An asparagine on a helix of the target, a STAS-like domain-containing protein from Limosilactobacillus, distinguished the site: it hydrogen-bonded to both a loop and the framework of the starting antibody Fv. Nearby lay a hydrophobic patch bordered by charged residues.

Target sequence: MKKIIVKDLIKSDSATSPEKAEPLYNALVESVNNEEKVSVDFSNLVTITTAFFNSSIGKLYSTYSADTLNKFIKLDGKTLTTLQFDKLKLVMQNAKSKLSENDIQEEID

Starting Fv: VH: EVQLEESGGGLVTPGGSLRLSCAASGYYFGLFDKSWVRQTPEKRLEWVAFISFDGESKSYPDTVKGRFTISRDDAKNTLYLQMSSLQSEDTAMYYCTREDKFLIDYWGRGTTLTVSS VL: QAVVTQESALTTSPGETVTLTCRSSTGAVTDAHYANWVQEKPDHLFTGLIGATNRRAAGVPVRFSGSLIGGKAALTITGAQTEDEAIYFCALLLNGRWVFGGGTKLTVL

The two are predicted to dock like this:
């Protein structure tokens, strides 16, 4: 299984912005489109923000189902602190809620 | 939409073995703790197995310890319960559940296990 | 051996406020017991309502609230509706194990 070390990929221990998230997002899109399994290692990051998670992981829900992401992307949660883990879970839940709300809105309109 | 669907239940004689499966969909499976809960014919709910999101922590009540094994395959969105040395007291409807930081939020529809001679 | 005890049955009317309680044989219920409330409707339809004493699951109506009252966990339904007729189970985390109560049958007349 291919492994992405986020610190190495973004060349920083501060995963703080959408711009820094773009290399991770692009790598994950490439892996899913090629049907290649990948794990994501968050070790040794001093800071990870909700904006980073939204732009790297949450954004994937605009293109892929949860089942597809489960099949190819392993987010190694044990490499996150408790606080960072909670941020990731909220981002994943909010990304799905936004899609669901859009579907409801389109149906009403 | 979060969905949990159990399967693999059936009729087994005492001492037998059976594996239950729980297919999950609609959420990112690998970030959630999972449990199996059963409802007896007397309508009592009993917790029977727990597995942490990373699969490194598992626990069981004494009534099933050594006979039941919980496992997960996150790439397949599937939770398992391997049961052996089954007894009549194990007759129940078995439910797969999702936990989010001590909130048991989603339940499947259940699969029936009957242990009888 | 811990026993979790609930009222066997309660009756209420639409628009009324009703409170279900959940008591532990081991002593007072606290936030460290992470009280959960689960609704069962026919046929075997289980829905998690509340966990960690007062944390509402996503999509659960705000009329359902959880609290601690007098050393017991409590589920309050403010303005009960006919569709709230169901069996309600509580669960407490006692010594690392979920222990379920016997359930309360709520009738809404």
């Amino acid at each position: 299984m291919k492994k992405i070390i986020v610190k190495d990929l973004i060349k920083s221990d501060s995963a703080t912005s959408p711009e820094k998230a773009e290399p991770l997002y692009n790598a994950l899109v490439e892996s899913v489109n090629n049907e290649e399994k990948v794990s994501v290692d968050f070790s040794n990051l001093v800071t990870i923000t909700t904006a980073f998670f939204n732009s790297s992981i949450g954004k994937l829900y605009s293109t892929y189902s949860a089942d597809t992401l489960n099949k190819f992307i392993k987010l190694d949660g044990k490499t996150l602190t408790t606080l960072q883990f909670d941020k990731l879970k909220l981002v994943m839940q909010n990304a799905k809620s936004k899609l669901s709300e859009n579907d409801i809105q389109e149906e009403i309109d | 939409e979060v969905q949990l669907e159990e399967s693999g239940g059936g009729l087994v004689t005492p001492g037998g073995s059976l594996r239950l499966s729980c297919a999950a969909s609609g959420y990112y499976f690998g970030l959630f703790d999972k449990s199996w809960v059963r409802q007896t014919p007397e309508k009592r709910l009993e917790w029977v197995a727990f597995i942490s999101f990373d699969g490194e922590s598992k626990s069981y009540p004494d009534t099933v310890k050594g006979r039941f094994t919980i496992s997960r395959d996150d790439a397949k969105n599937t939770l398992y319960l391997q049961m052996s040395s089954l007894q009549s007291e194990d007759t129940a409807m078995y439910y797969c559940t999702r936990e989010d930081k001590f909130l048991i939020d989603y339940w499947g529809r259940g699969t029936t296990l009957t242990v009888s001679s | 051996q811990a026993v979790v005890t609930q009222e066997s049955a309660l009756t209420t009317s639409p628009g009324e406020t009703v409170t279900l309680t959940c008591r532990s044989s081991t002593g007072a219920v606290t936030d460290a017991h992470y009280a959960n409330w689960v609704q069962e409707k026919p046929d075997h339809l289980f829905t998690g309502l509340i966990g960690a004493t007062n944390r509402r699951a996503a999509g659960v109506p705000v009329r359902f609230s959880g609290s601690l009252i007098g050393g017991k966990a409590a589920l309050t339904i403010t303005g009960a509706q006919t569709e709230d007729e169901a069996i309600y189970f509580c669960a407490l985390l006692l010594n690392g194990r979920w222990v379920f109560g016997g359930g309360t049958k709520l009738t809404v007349l």

All structures were modeled, and every binding outcome was a prediction drawn from those models rather than a measurement. Binder residues are marked HC (heavy chain) or LC (light chain), and unmarked residues belong to the target. Numbering is sequential along each chain and follows no antibody scheme.

In the starting CDR-H1, the backbones of HC Tyr27 and HC Phe29 bonded to that asparagine, Asn70, and the backbone of HC Gly26 to Asp67. HC Tyr28 lay against Asn70, Leu75 and Met92, and HC Leu31 against Phe85, Leu88 and Lys89. CDR-H2 added aromatic packing, and CDR-H3 formed salt bridges with Asp86 and Lys89. Each mutant was compared with the parent sequence, meaning the best design at that point.

The binder was changed by glycine in place of HC Phe53 and methionine in place of HC Arg98. What followed for predicted binding was severe impairment. The CDR-H2 phenylalanine had rested on Gly77 and Phe85, whereas the arginine had only grazed Gln93. The mutant could not be placed reliably. Lost aromatic packing was a plausible cause, but neither substitution was tested alone.

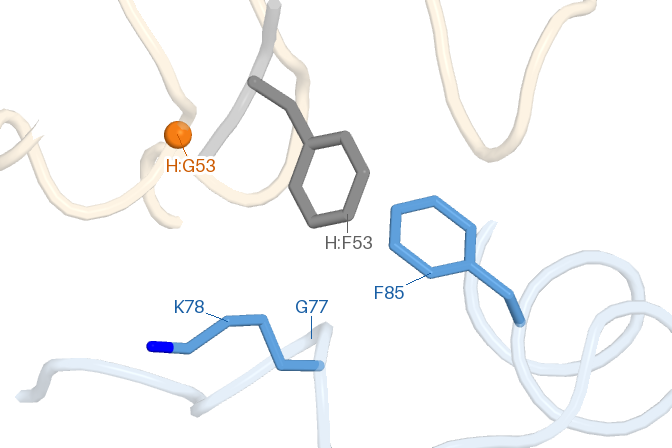
Glycine in place of HC Phe53 beside Gly77, Lys78 and Phe85, with the old side chain gray, the new residue orange and target residues blue. The close-ups each come from a single predicted structure, whose polar contacts are dashed; the text counts only contacts that most of the models share.

With threonine in place of HC Asp54 and serine in place of HC Asp100, predicted affinity was far lower than for the parent sequence. HC Asp54 had merely brushed Lys78, while HC Asp100 had formed a salt bridge with Lys89, which neutral serine cannot reproduce. No dependable binding mode emerged, and either substitution could have been responsible.

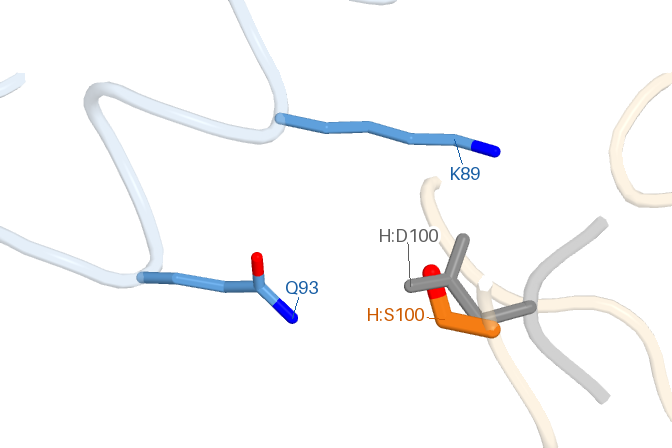
Serine in place of HC Asp100, with target Lys89 and Gln93.

Introduced into the parent sequence, proline in place of HC Asp54 produced a large loss in predicted binding. The aspartate's marginal contact with Lys78 hardly explained this, and the mutant's orientation was uncertain. Proline restricts the backbone and lacks an amide hydrogen, so it may have distorted CDR-H2.

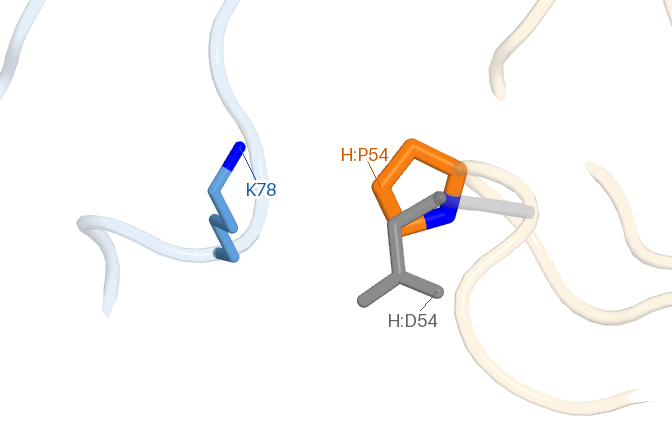
Proline in place of HC Asp54, laid onto the parent's pose beside target Lys78.

The binder received aspartate in place of HC Phe32 and glutamine in place of HC Glu56. Severe impairment of binding was predicted. The phenylalanine had lain against Lys89, and the glutamate had scarcely reached Lys78. Aspartate might pair with a lysine's charge, but would probably cover its hydrocarbon stem poorly. No reliable complex was obtained to check this.

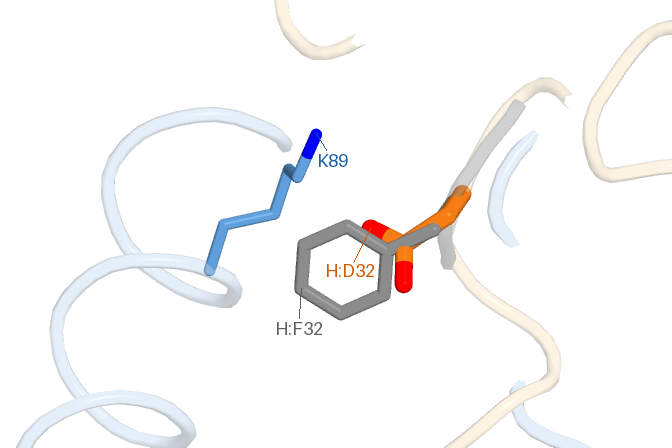
Aspartate in place of HC Phe32, with target Lys89.

For the mutant with alanine in place of HC Tyr27 and serine in place of HC Glu56, computed affinity was similar to that of the parent sequence, which was retained. The alanine lost the backbone bond to Asn70 and only skimmed Lys96, while the serine made no lasting contact. The binder shifted, with HC Leu31 trading Leu88 and Lys89 for Leu75 and Met92, and HC Phe32 gaining Phe85. New packing may have offset the losses.

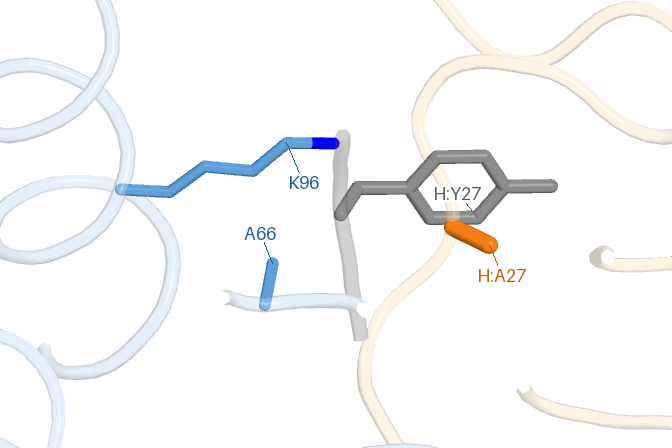
Alanine in place of HC Tyr27, with target Ala66 and Lys96.

Placed in the parent sequence, glutamate in place of HC Asp100 produced a loss in modeled binding. The charge that had paired with Lys89 was preserved, yet the mutant found no well-defined position. The extra methylene may have suited either the salt bridge or the CDR-H3 loop less well.

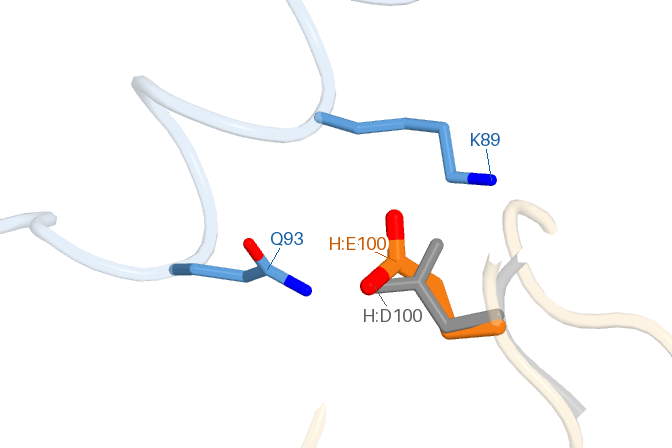
Glutamate in place of HC Asp100, with target Lys89 and Gln93.

The binder was altered by tyrosine in place of HC Phe32 and aspartate in place of HC Phe53. The predicted consequence was severely impaired binding. The original rings had covered Lys89 and the Gly77 and Phe85 surface, respectively, and the new contacts could not be assigned. Added polarity, especially a charge facing Phe85, could have been costly, although the two effects were not separated.

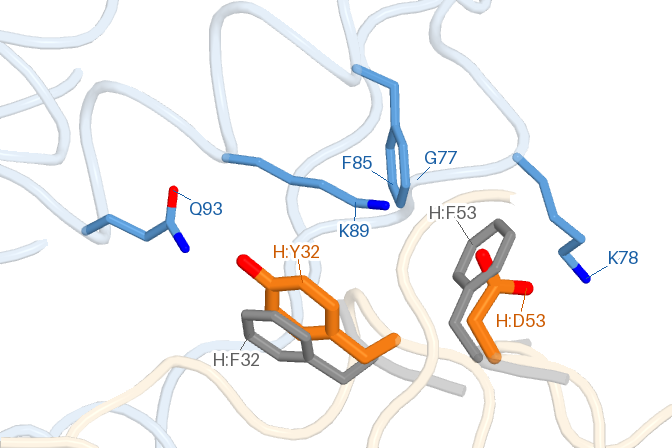
Aspartate in place of HC Phe53 and tyrosine in place of HC Phe32, with target Gly77, Phe85 and Lys89.

With glutamate in place of HC Ser57 and tyrosine in place of HC Phe102, predicted affinity was higher, and this mutant became the parent sequence. Neither position touched the target consistently before or after. Framework residue HC Asn77 gained a hydrogen bond to Asp67, but local contacts did not explain the improvement.

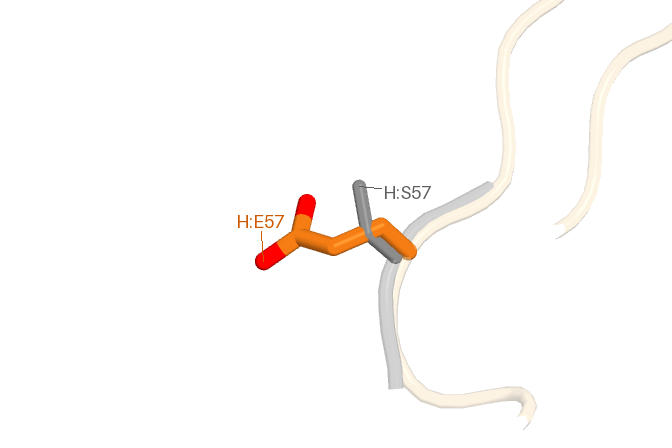
Glutamate in place of HC Ser57, with no target residue near enough to draw.

Introduced into this parent sequence, phenylalanine in place of HC Tyr28 produced a large loss in computed binding. The ring still packed, now against Leu69, Asn70, Ile73 and Leu75, but the Met92 contact and the hydrogen bonds to the Ile73 and Leu75 backbone disappeared. The tyrosine hydroxyl probably anchored the ring to this target strand.

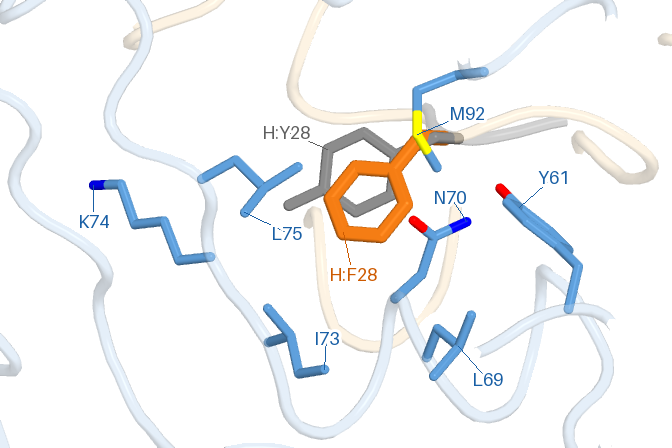
Phenylalanine in place of HC Tyr28, with target Leu69, Asn70, Ile73, Leu75 and Met92.

The binder was changed by methionine in place of HC Phe29. Strong enhancement of binding was predicted, and the substitution was carried forward. Methionine kept the backbone bond to Asn70 and also packed against that residue, perhaps because a flexible chain fitted where a rigid ring had not. HC Tyr28 gained contact with Leu69, and Asp67 bonded to the HC Gly26 backbone instead of HC Asn77.

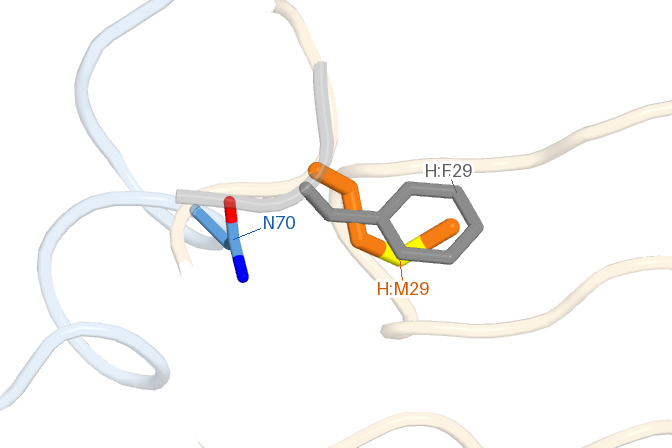
Methionine in place of HC Phe29, with target Asn70.

With phenylalanine in place of HC Tyr28 in the methionine-bearing parent sequence, expected affinity was lower. The ring kept all of tyrosine's packing partners, including Met92, and added Ile73, but again lacked the bonds to the target backbone. This strengthened the inference that packing could not replace the hydroxyl.

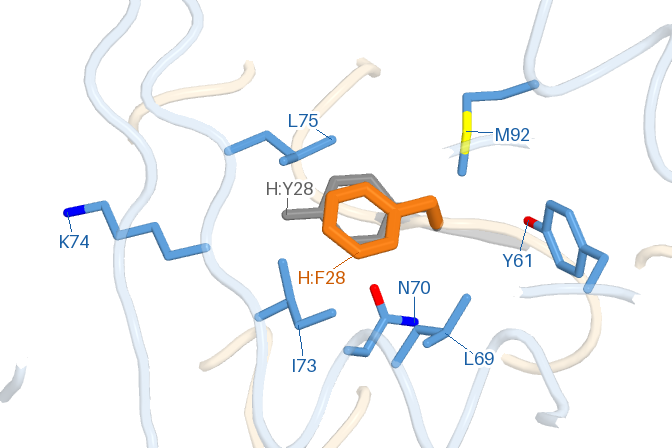
Phenylalanine in place of HC Tyr28, among target Tyr61, Leu69, Asn70, Ile73, Leu75 and Met92.

Built into the parent sequence, isoleucine in place of HC Gly26 produced a large loss in predicted binding. The glycine backbone had bonded to Asp67 and Lys96, whereas isoleucine held no stable contact. The binder moved, breaking the bonds from HC Tyr27 to Asn70 and from HC Tyr28 to Ile73. A bulky residue may have prevented a conformation open to glycine.

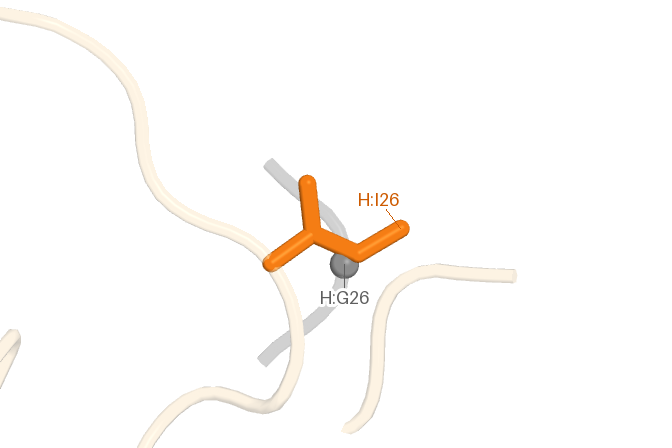
Isoleucine in place of HC Gly26, with the old binder laid onto the new pose and no target residue close enough to show.

The binder received leucine in place of HC Tyr27 and asparagine in place of HC Met29. What followed for modeled binding was severe impairment. Both positions kept their backbone bonds to Asn70, but methionine's packing vanished, as did the HC Gly26 bonds to Asp67 and Lys96. The short, polar asparagine may have supported the loop less well, although a contribution from leucine could not be excluded.

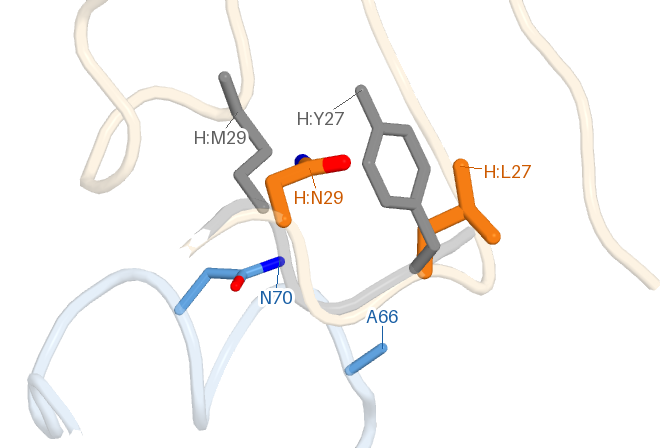
Leucine in place of HC Tyr27 and asparagine in place of HC Met29, with target Ala66 and Asn70.

For the mutant with leucine in place of HC Gly26 and tryptophan in place of HC Phe53, predicted affinity was far lower. Leucine lost glycine's backbone bonds and only grazed Gln93. In a shifted complex, tryptophan lay along Lys74, Leu75, Asp76 and Lys78 rather than on Gly77 and Phe85. A new salt bridge from HC Asp33 to Lys78 apparently did not compensate for lost CDR-H1 bonds, including those to Asn70 and Leu75.

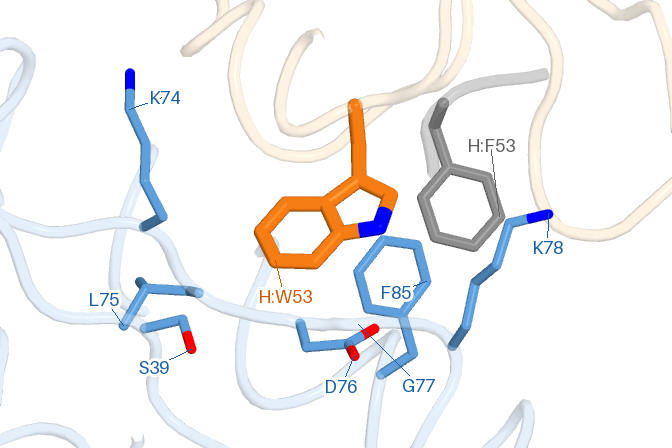
Tryptophan in place of HC Phe53, with target Lys74 through Lys78 and Phe85.

Introduced into the parent sequence, proline in place of HC Lys101 produced a gain in predicted binding and was kept. The lysine's salt bridge with Asp86 gave way to packing against Gly77, Lys78 and Phe85, a surface that plausibly suited the compact, nonpolar ring. The binder repositioned, releasing the backbone bonds of HC Gly26 and HC Tyr27. In exchange, HC Tyr28 bonded to the Leu69 backbone, HC Gly30 paired backbone to backbone with Leu75, and HC Leu31 also reached Leu75.

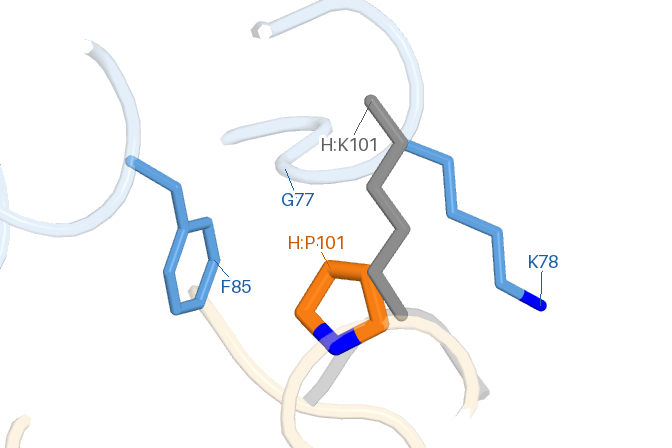
Proline in place of HC Lys101, with target Gly77, Lys78 and Phe85 and the old binder laid onto the new pose.

The binder was altered by glutamine in place of HC Tyr28 and serine in place of HC Gly30. Impaired binding was predicted. Glutamine hydrogen-bonded to Tyr61 and Asn70, and serine to Asn70, but the bonds to the Leu69, Ile73 and Leu75 backbone were lost. So were the ring's packing against both leucines and a salt bridge from LC Arg55 to Asp86. The new polar contacts seemed an inadequate exchange.

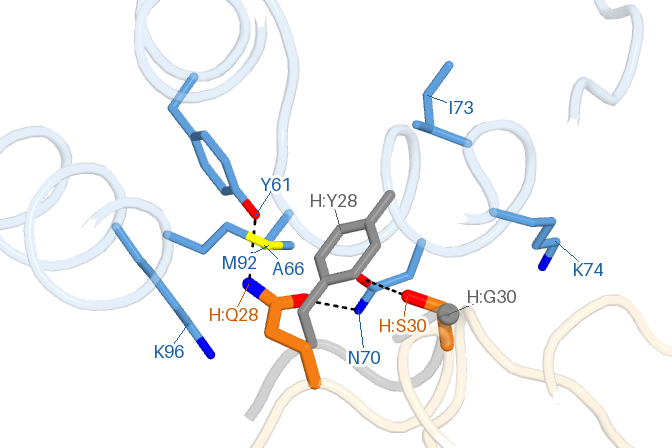
Glutamine in place of HC Tyr28 and serine in place of HC Gly30, with target Tyr61, Asn70, Ile73 and Met92.

The best design overall carried HC Met29, HC Glu57, HC Pro101 and HC Tyr102. Its interface was modeled with confidence, and it was predicted to bind far better than the starting Fv.

Final Fv: VH: EVQLEESGGGLVTPGGSLRLSCAASGYYMGLFDKSWVRQTPEKRLEWVAFISFDGEEKSYPDTVKGRFTISRDDAKNTLYLQMSSLQSEDTAMYYCTREDPYLIDYWGRGTTLTVSS VL: QAVVTQESALTTSPGETVTLTCRSSTGAVTDAHYANWVQEKPDHLFTGLIGATNRRAAGVPVRFSGSLIGGKAALTITGAQTEDEAIYFCALLLNGRWVFGGGTKLTVL

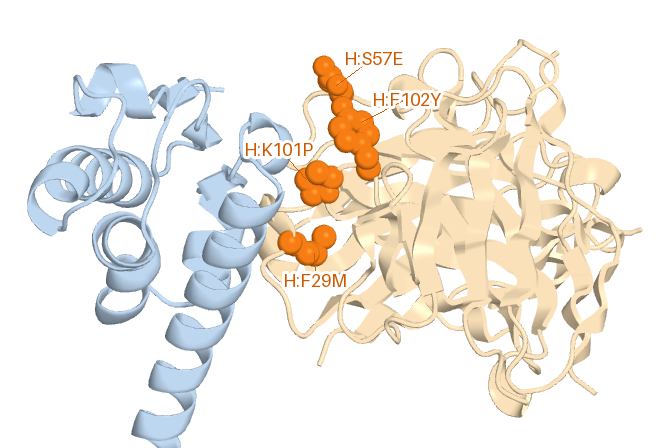
The whole final complex, with the target pale blue, the binder pale orange and side chains that differ from the start as orange spheres.

Taken together, the predictions favored tyrosine at HC 28, combining hydrophobic packing with bonds to the target backbone, and methionine at HC 29, although it no longer contacted the target in the final complex. They favored nonpolar cover for Phe85 from HC Leu31, HC Phe32 and HC Pro101, with HC Gly30 and HC Phe53 against Leu75 and HC Tyr102 against Lys78. Around this core, short acidic side chains met the target's lysines: HC Asp33 with Lys78, HC Asp74 with Lys74 and HC Asp100 with Lys89. The predictions disfavored removing the HC Tyr28 hydroxyl, adding bulk at HC 26, placing proline at HC 54 and lengthening HC Asp100. On the weaker evidence of paired substitutions, they also argued against replacing either HC Phe32 or HC Phe53.